Mutating a minibinder against Lactobacillus signal peptidase I

Target, Lactobacillus signal peptidase I (possibly a single domain): MALFYLLFTFILSNDVVSGISMQPNFEDRDRVISVKHTEVKRNDIVILKAPHRALYIKRVIGMPGDRIKFKNDVLYINNQKTAEPYLTEGKRLYANGALYTSDFTLDKLQVTHGIAKVPQDSYFVMGDHRNVSRDSREIGYVSKDKIIGVVKLRYWPLQKITTY

Starting binder: MELTEEEYMDLFVDYMMNDVLAEETAGFSEEEKEEAREELRKLFKILVDLLGDPKKAFEIAQAIFAQ

Predicted starting complex, target first:
Amino acid sequence: MALFYLLFTFILSNDVVSGISMQPNFEDRDRVISVKHTEVKRNDIVILKAPHRALYIKRVIGMPGDRIKFKNDVLYINNQKTAEPYLTEGKRLYANGALYTSDFTLDKLQVTHGIAKVPQDSYFVMGDHRNVSRDSREIGYVSKDKIIGVVKLRYWPLQKITTY
Amino acid sequence: MELTEEEYMDLFVDYMMNDVLAEETAGFSEEEKEEAREELRKLFKILVDLLGDPKKAFEIAQAIFAQ
């Protein structure tokens, strides 16, 4: 029994969302279950280690090798216009007629040190609450070893139980 | 004696309401608490479907949600 329970805590993580960076899709105090040690895919929602023992919840926008550009609230991945349907409600609630995601290219961010493609061991992550989130635009590329898990279930609040 | 799926579901719902989510539901009306219990029954059915066994679903839930 004890070994069985230790195995499942190695595979799964139970976390409480802190902050507003994923609003309105995740709220502060939402409770989630993540799968550890699993393949990360584009648009996955991940729990990751941040400086000072902090844990962030963010969406994977850039996969290894990607070039990323935002122009006039449009995402381009490798020069291809890419839809962001997970932002629709947040734009309505929070953009207030302004750009929800400010314009940038990866090489123009100070924190990427001129590196224009997401490194092979890293991701570029952003919060869904684009105009308040502190994410790869300010902390740079996120190494694969900083990913704790991929969010698969929100179980609180109970009216909002969702699988991912 | 081995419990039924329904008995394990009741244990899970009670565990979630009285322990894991106790603070979050403390201010709920009785109607809101019953709605919460019904959502937790749905969650338990999802867990049983994934794990194939009500006993395992309950035991794993205790390990996962108590973190």

All structures and effects on binding were computed, and none was tested experimentally.

The first mutant carried E24P. The way I saw it, this was a predicted loss for binding. In the starting design, which served as the template, E24 on binder helix 1 formed a salt bridge with target R31 and lay against target W156. The mutant could not be placed reliably. Proline removed the charge and probably also strained the helix.

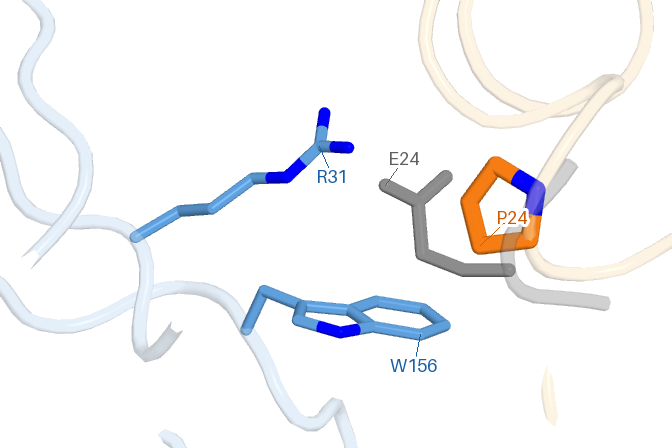
E24P near target R31 and W156, with the old side chain in gray, the new one in orange and target residues in blue. Here and below, any dashes link polar atoms that lie close in one sampled model; some don't hold up in repeat predictions, and the text doesn't count them.

Per the run, I64L appeared neutral for predicted binding. I64, on binder helix 3, had touched target L12 and N14 and made a backbone hydrogen bond to N14. Leucine kept the size and hydrophobicity, which may explain the tolerance, although its pose was uncertain. The template stayed unchanged.

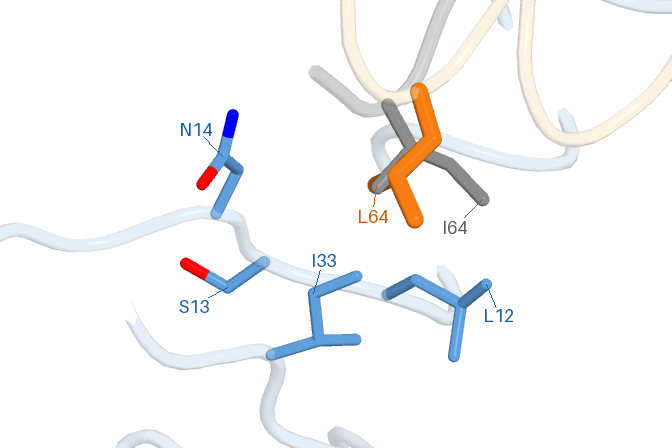
I64L with target L12, S13, N14 and I33.

A36L, when placed in the template, shifted predicted binding unfavorably. A36, on binder helix 2, had only grazed target L158, and the mutant gave no dependable pose. A larger side chain may not have fitted there, and alanine was kept.

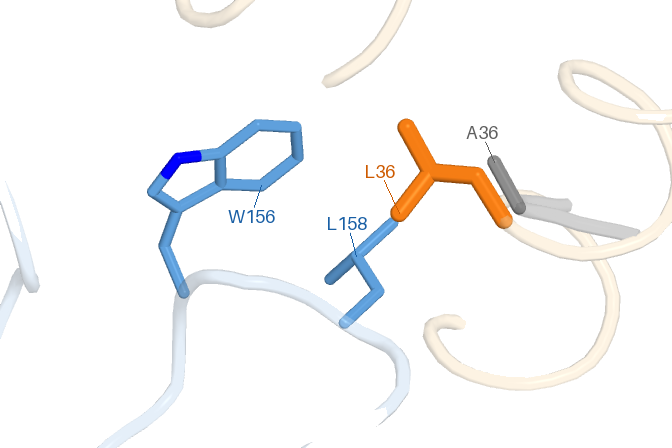
A36L laid onto the template's pose, with target W156 and L158.

Note: Y15F with E35Q was expected to strengthen the complex. These positions, on binder helices 1 and 2, made no consistent target contact before or after. One mutation removed a hydroxyl and the other a negative charge, but the contacts did not explain the gain, and neither could be credited alone. This mutant became the template.

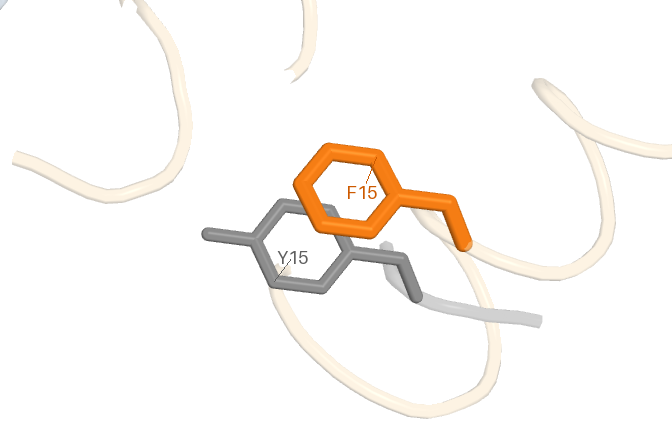
Y15F, with no target residue close enough to be drawn.

I read M16L with E24Y as a large predicted loss for binding. On binder helix 1, M16 had rested against target Y155 while E24 paired with target R31. No trustworthy pose emerged. Tyrosine could not supply the negative charge, and branched leucine may have fitted less well than flexible methionine, but their effects were not separated. Both were dropped.

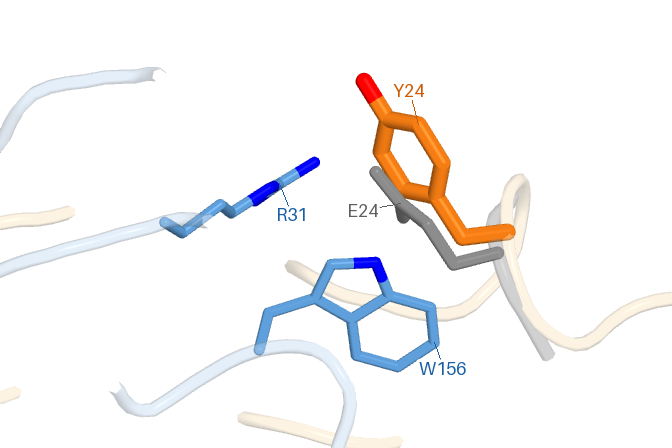
E24Y laid onto the template's pose, with target R31 and W156.

In the modeling, L21E with E39Y appeared to compromise binding. L21, on binder helix 1, had nestled against target R31, W156 and L158, and E39 on helix 2 had also met L158. The mutant's placement was unresolved. Putting a carboxylate against that largely hydrophobic patch could have been costly, as could the bulk of tyrosine. Neither was retained.

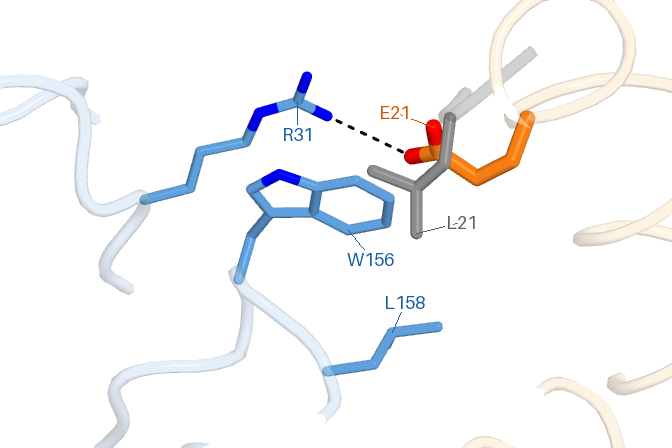
L21E with target R31, W156 and L158.

E24S, introduced alone, shifted predicted binding sharply for the worse and was discarded. The template's glutamate had reached target R31 and W156, whereas the mutant had no reliable pose. Serine is short and uncharged, and distorts a helix less than proline, so this suggested that the glutamate side chain itself mattered.

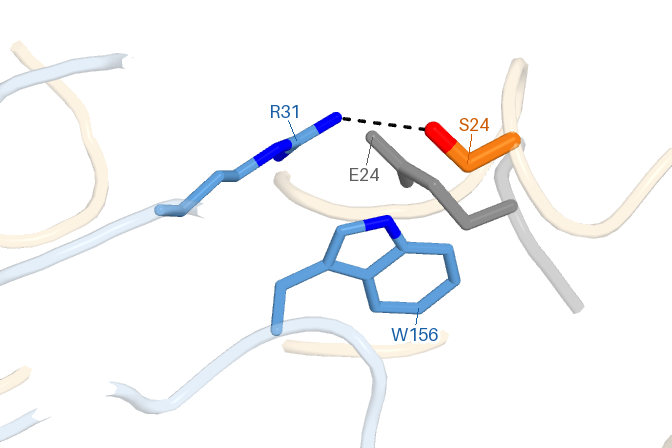
E24S with target R31 and W156.

Note: E24L with A63P was expected to weaken the complex greatly. Leucine could not reproduce the salt bridge to target R31. A63 had only brushed target Y5 and F8, but proline there risked kinking binder helix 3. The pose was uncertain, either mutation could have been responsible, and the template was left as it was.

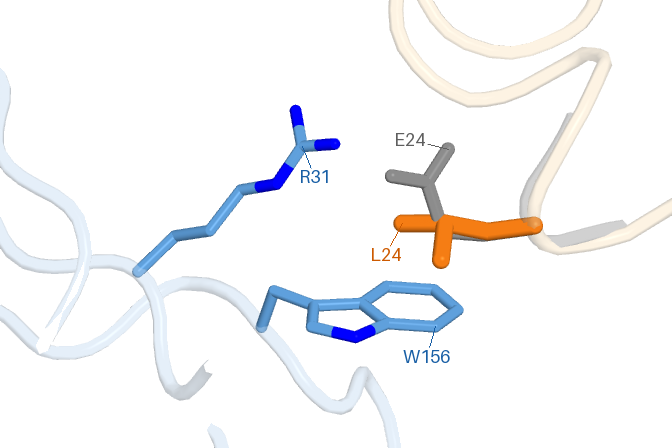
E24L laid onto the template's pose, with target R31 and W156.

As I saw it, E39D was a predicted gain for binding. Aspartate on binder helix 2 kept both the charge and the contact with target L158. Binder L43 picked up packing against target Y155, while binder V20 lost its backbone hydrogen bond to target R31 and binder Q67 lost contact with target T9. The shorter side chain may have let the helix settle better, though these mixed changes gave no clear reason. D39 was carried forward.

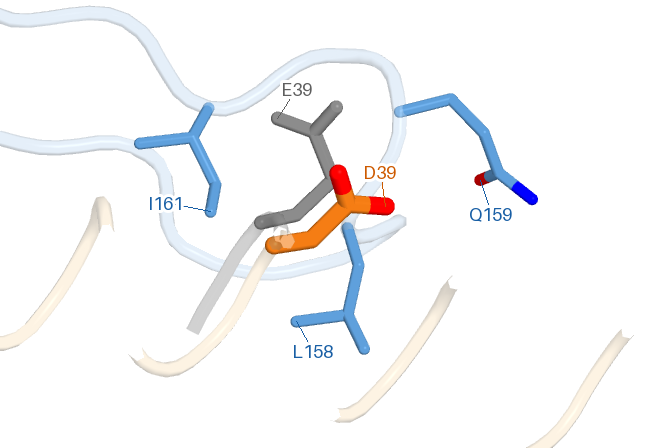
E39D with target L158, Q159 and I161.

Per the run, E24I with I60A appeared to compromise predicted binding severely. I24 still lay against target W156, but the salt bridge to R31 was gone, and binder L21 lost target L158. On binder helix 3, A60 still touched target F8, now joined by A63. Hydrophobic contact at position 24 seemed a poor substitute for charge, although the smaller residue at 60 may also have hurt. Both were rejected.

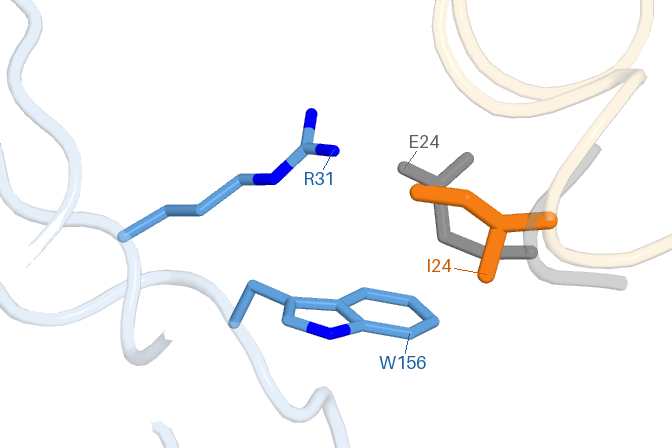
E24I with target R31 and W156.

F28Y and I64V, when placed in the template, shifted predicted binding favorably. In a binder loop, F28 had made no lasting target contact, whereas Y28 lightly touched target W156 and Q159. V64 gave up target T9 but kept L12 and the backbone hydrogen bond to N14, and binder F65 gained its own backbone bond to N14. The smaller valine may have helped the helix end approach that target strand, but its share of the gain was unknown. The pair entered the template.

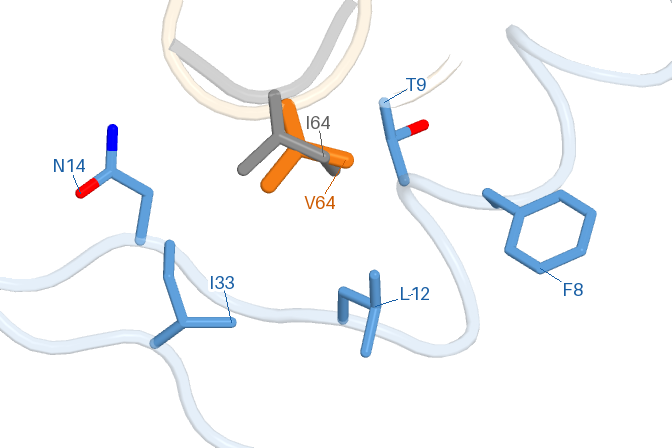
I64V with target F8, T9, L12, N14 and I33.

Note: K56A was expected to strengthen the complex. Lysine and alanine alike, on binder helix 3, made only glancing contact with target Y5, but binder V64 gained packing against target F8. Alanine favors helices and may have helped this one seat against the target's hydrophobic helix. This mutant became the template.

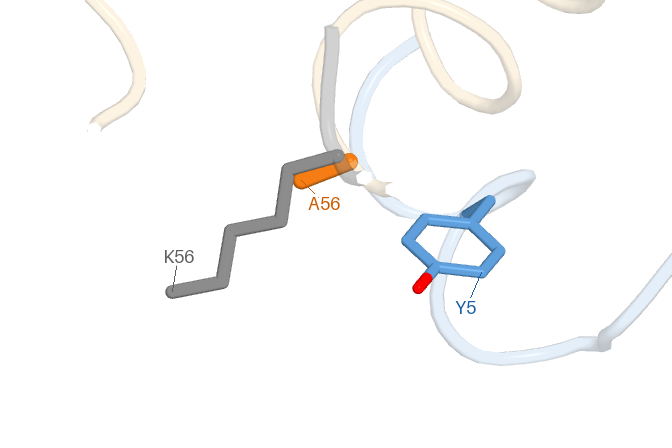
K56A with target Y5.

To my eye, V64K was a large predicted loss for binding. Valine had packed against target F8 and L12. Lysine lost that packing, hydrogen-bonded to the L12 backbone and kept the backbone bond to N14. The binder shifted, so that its I46 reached target L153 and T163, while its M16, V20 and E59 lost target Y155, R31 and Y5, respectively. A long, charged residue apparently did not suit a site that had accepted isoleucine, leucine and valine. V64 stayed.

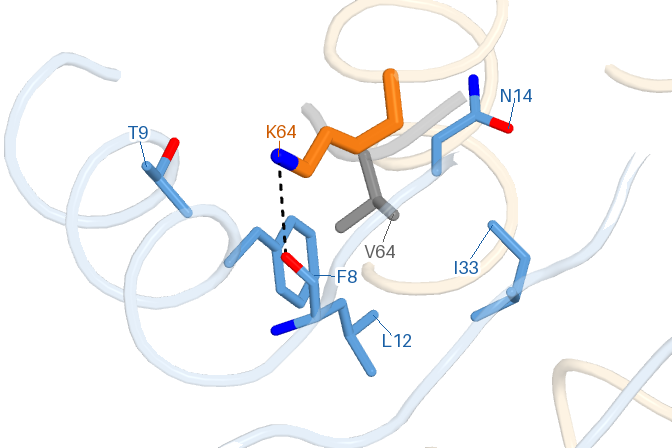
V64K with target F8, T9, L12, N14 and I33.

In the calculations, K55M with E59K appeared neutral for binding. On binder helix 3, position 55 still only skimmed target Y5, and K59 lay against it as E59 had. That contact probably relied on the side chain's carbon atoms more than its charge. The template was kept.

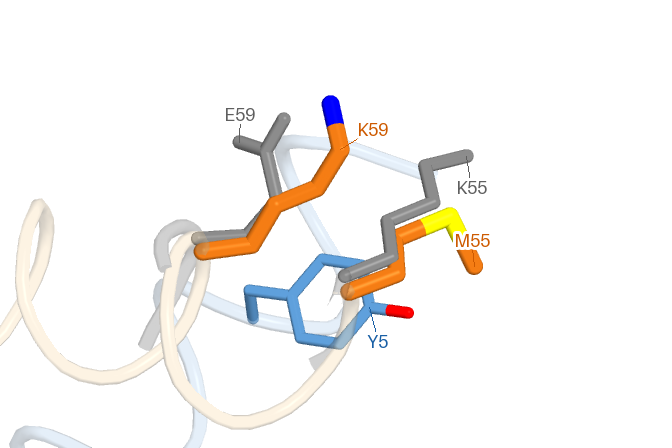
E59K and K55M with target Y5.

E24R and Y28W, when placed in the template, shifted predicted binding very unfavorably. R24 still touched target W156, but in place of the salt bridge it brought a positive charge near target R29 and R31. Binder V20 also lost its backbone bond to R31. W28 made fuller contact with W156 than tyrosine had, yet repulsion probably outweighed any benefit. Neither was adopted.

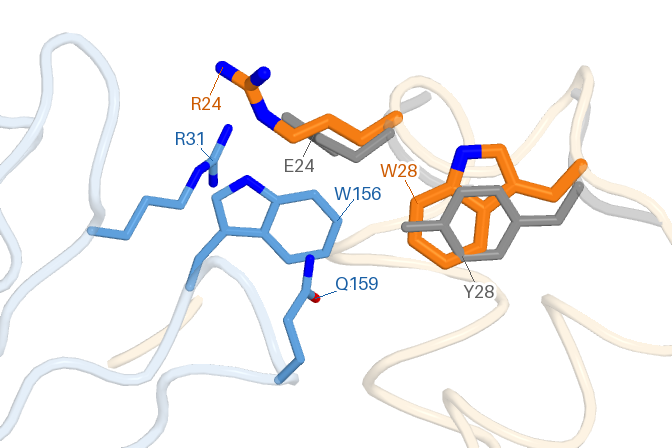
E24R and Y28W with target R31, W156 and Q159.

Note: D39F with I60K was expected to weaken the complex greatly. Binder D39 had contacted target L158, and I60 had sat against target Y5 and F8. The mutant could not be positioned with confidence. A bulky ring at 39 or a charge against the aromatic target helix could each have been the cause, and both were dropped.

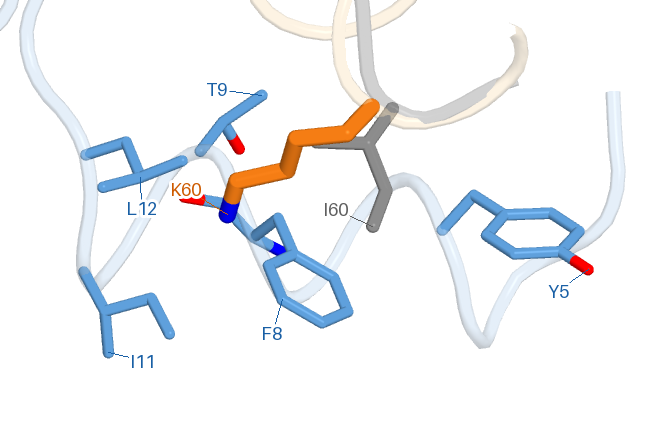
I60K laid onto the template's pose, with target Y5, F8, T9, I11 and L12.

The best design overall was the template carrying Y15F, F28Y, E35Q, E39D, K56A and I64V. Its predicted binding was far better than that of the start, and its interface was modeled with confidence.

Final binder: MELTEEEYMDLFVDFMMNDVLAEETAGYSEEEKEQAREDLRKLFKILVDLLGDPKAAFEIAQAVFAQ

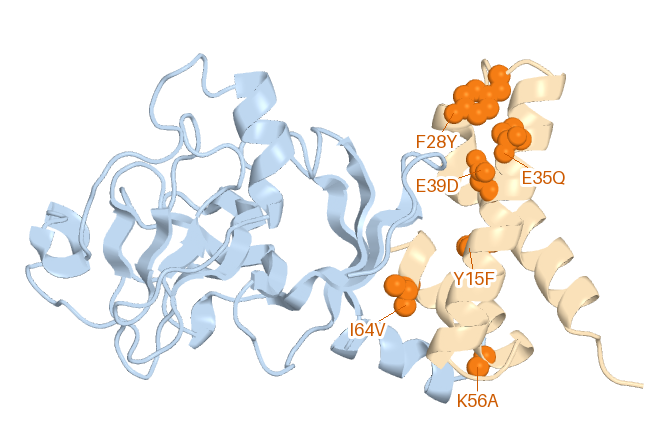
The final complex, with the target in pale blue, the binder in pale orange and side chains that differ from the start as orange spheres.

For this target, the predictions favored glutamate at binder position 24, paired with target R31 and lying against W156. Every mutant that replaced it fared worse. Nearby, the favored design used hydrophobic M16, L21, L40, L43 and F65 to cover target I33, L153, Y155, W156, L158 and I161. Along helix 3, the predictions favored hydrophobic I60 against target Y5 and F8, a compact aliphatic residue at 64 against F8 and L12, and backbone hydrogen bonds from 64 and 65 to N14. Smaller residues did well at the margins, with aspartate at 39 and alanine at 36 and 56. The predictions argued against lysine at 64 and a positive charge near target R31. Less certainly, because other changes came with them, they disfavored helix prolines, charges at 21 or 60, and aromatic rings at 39.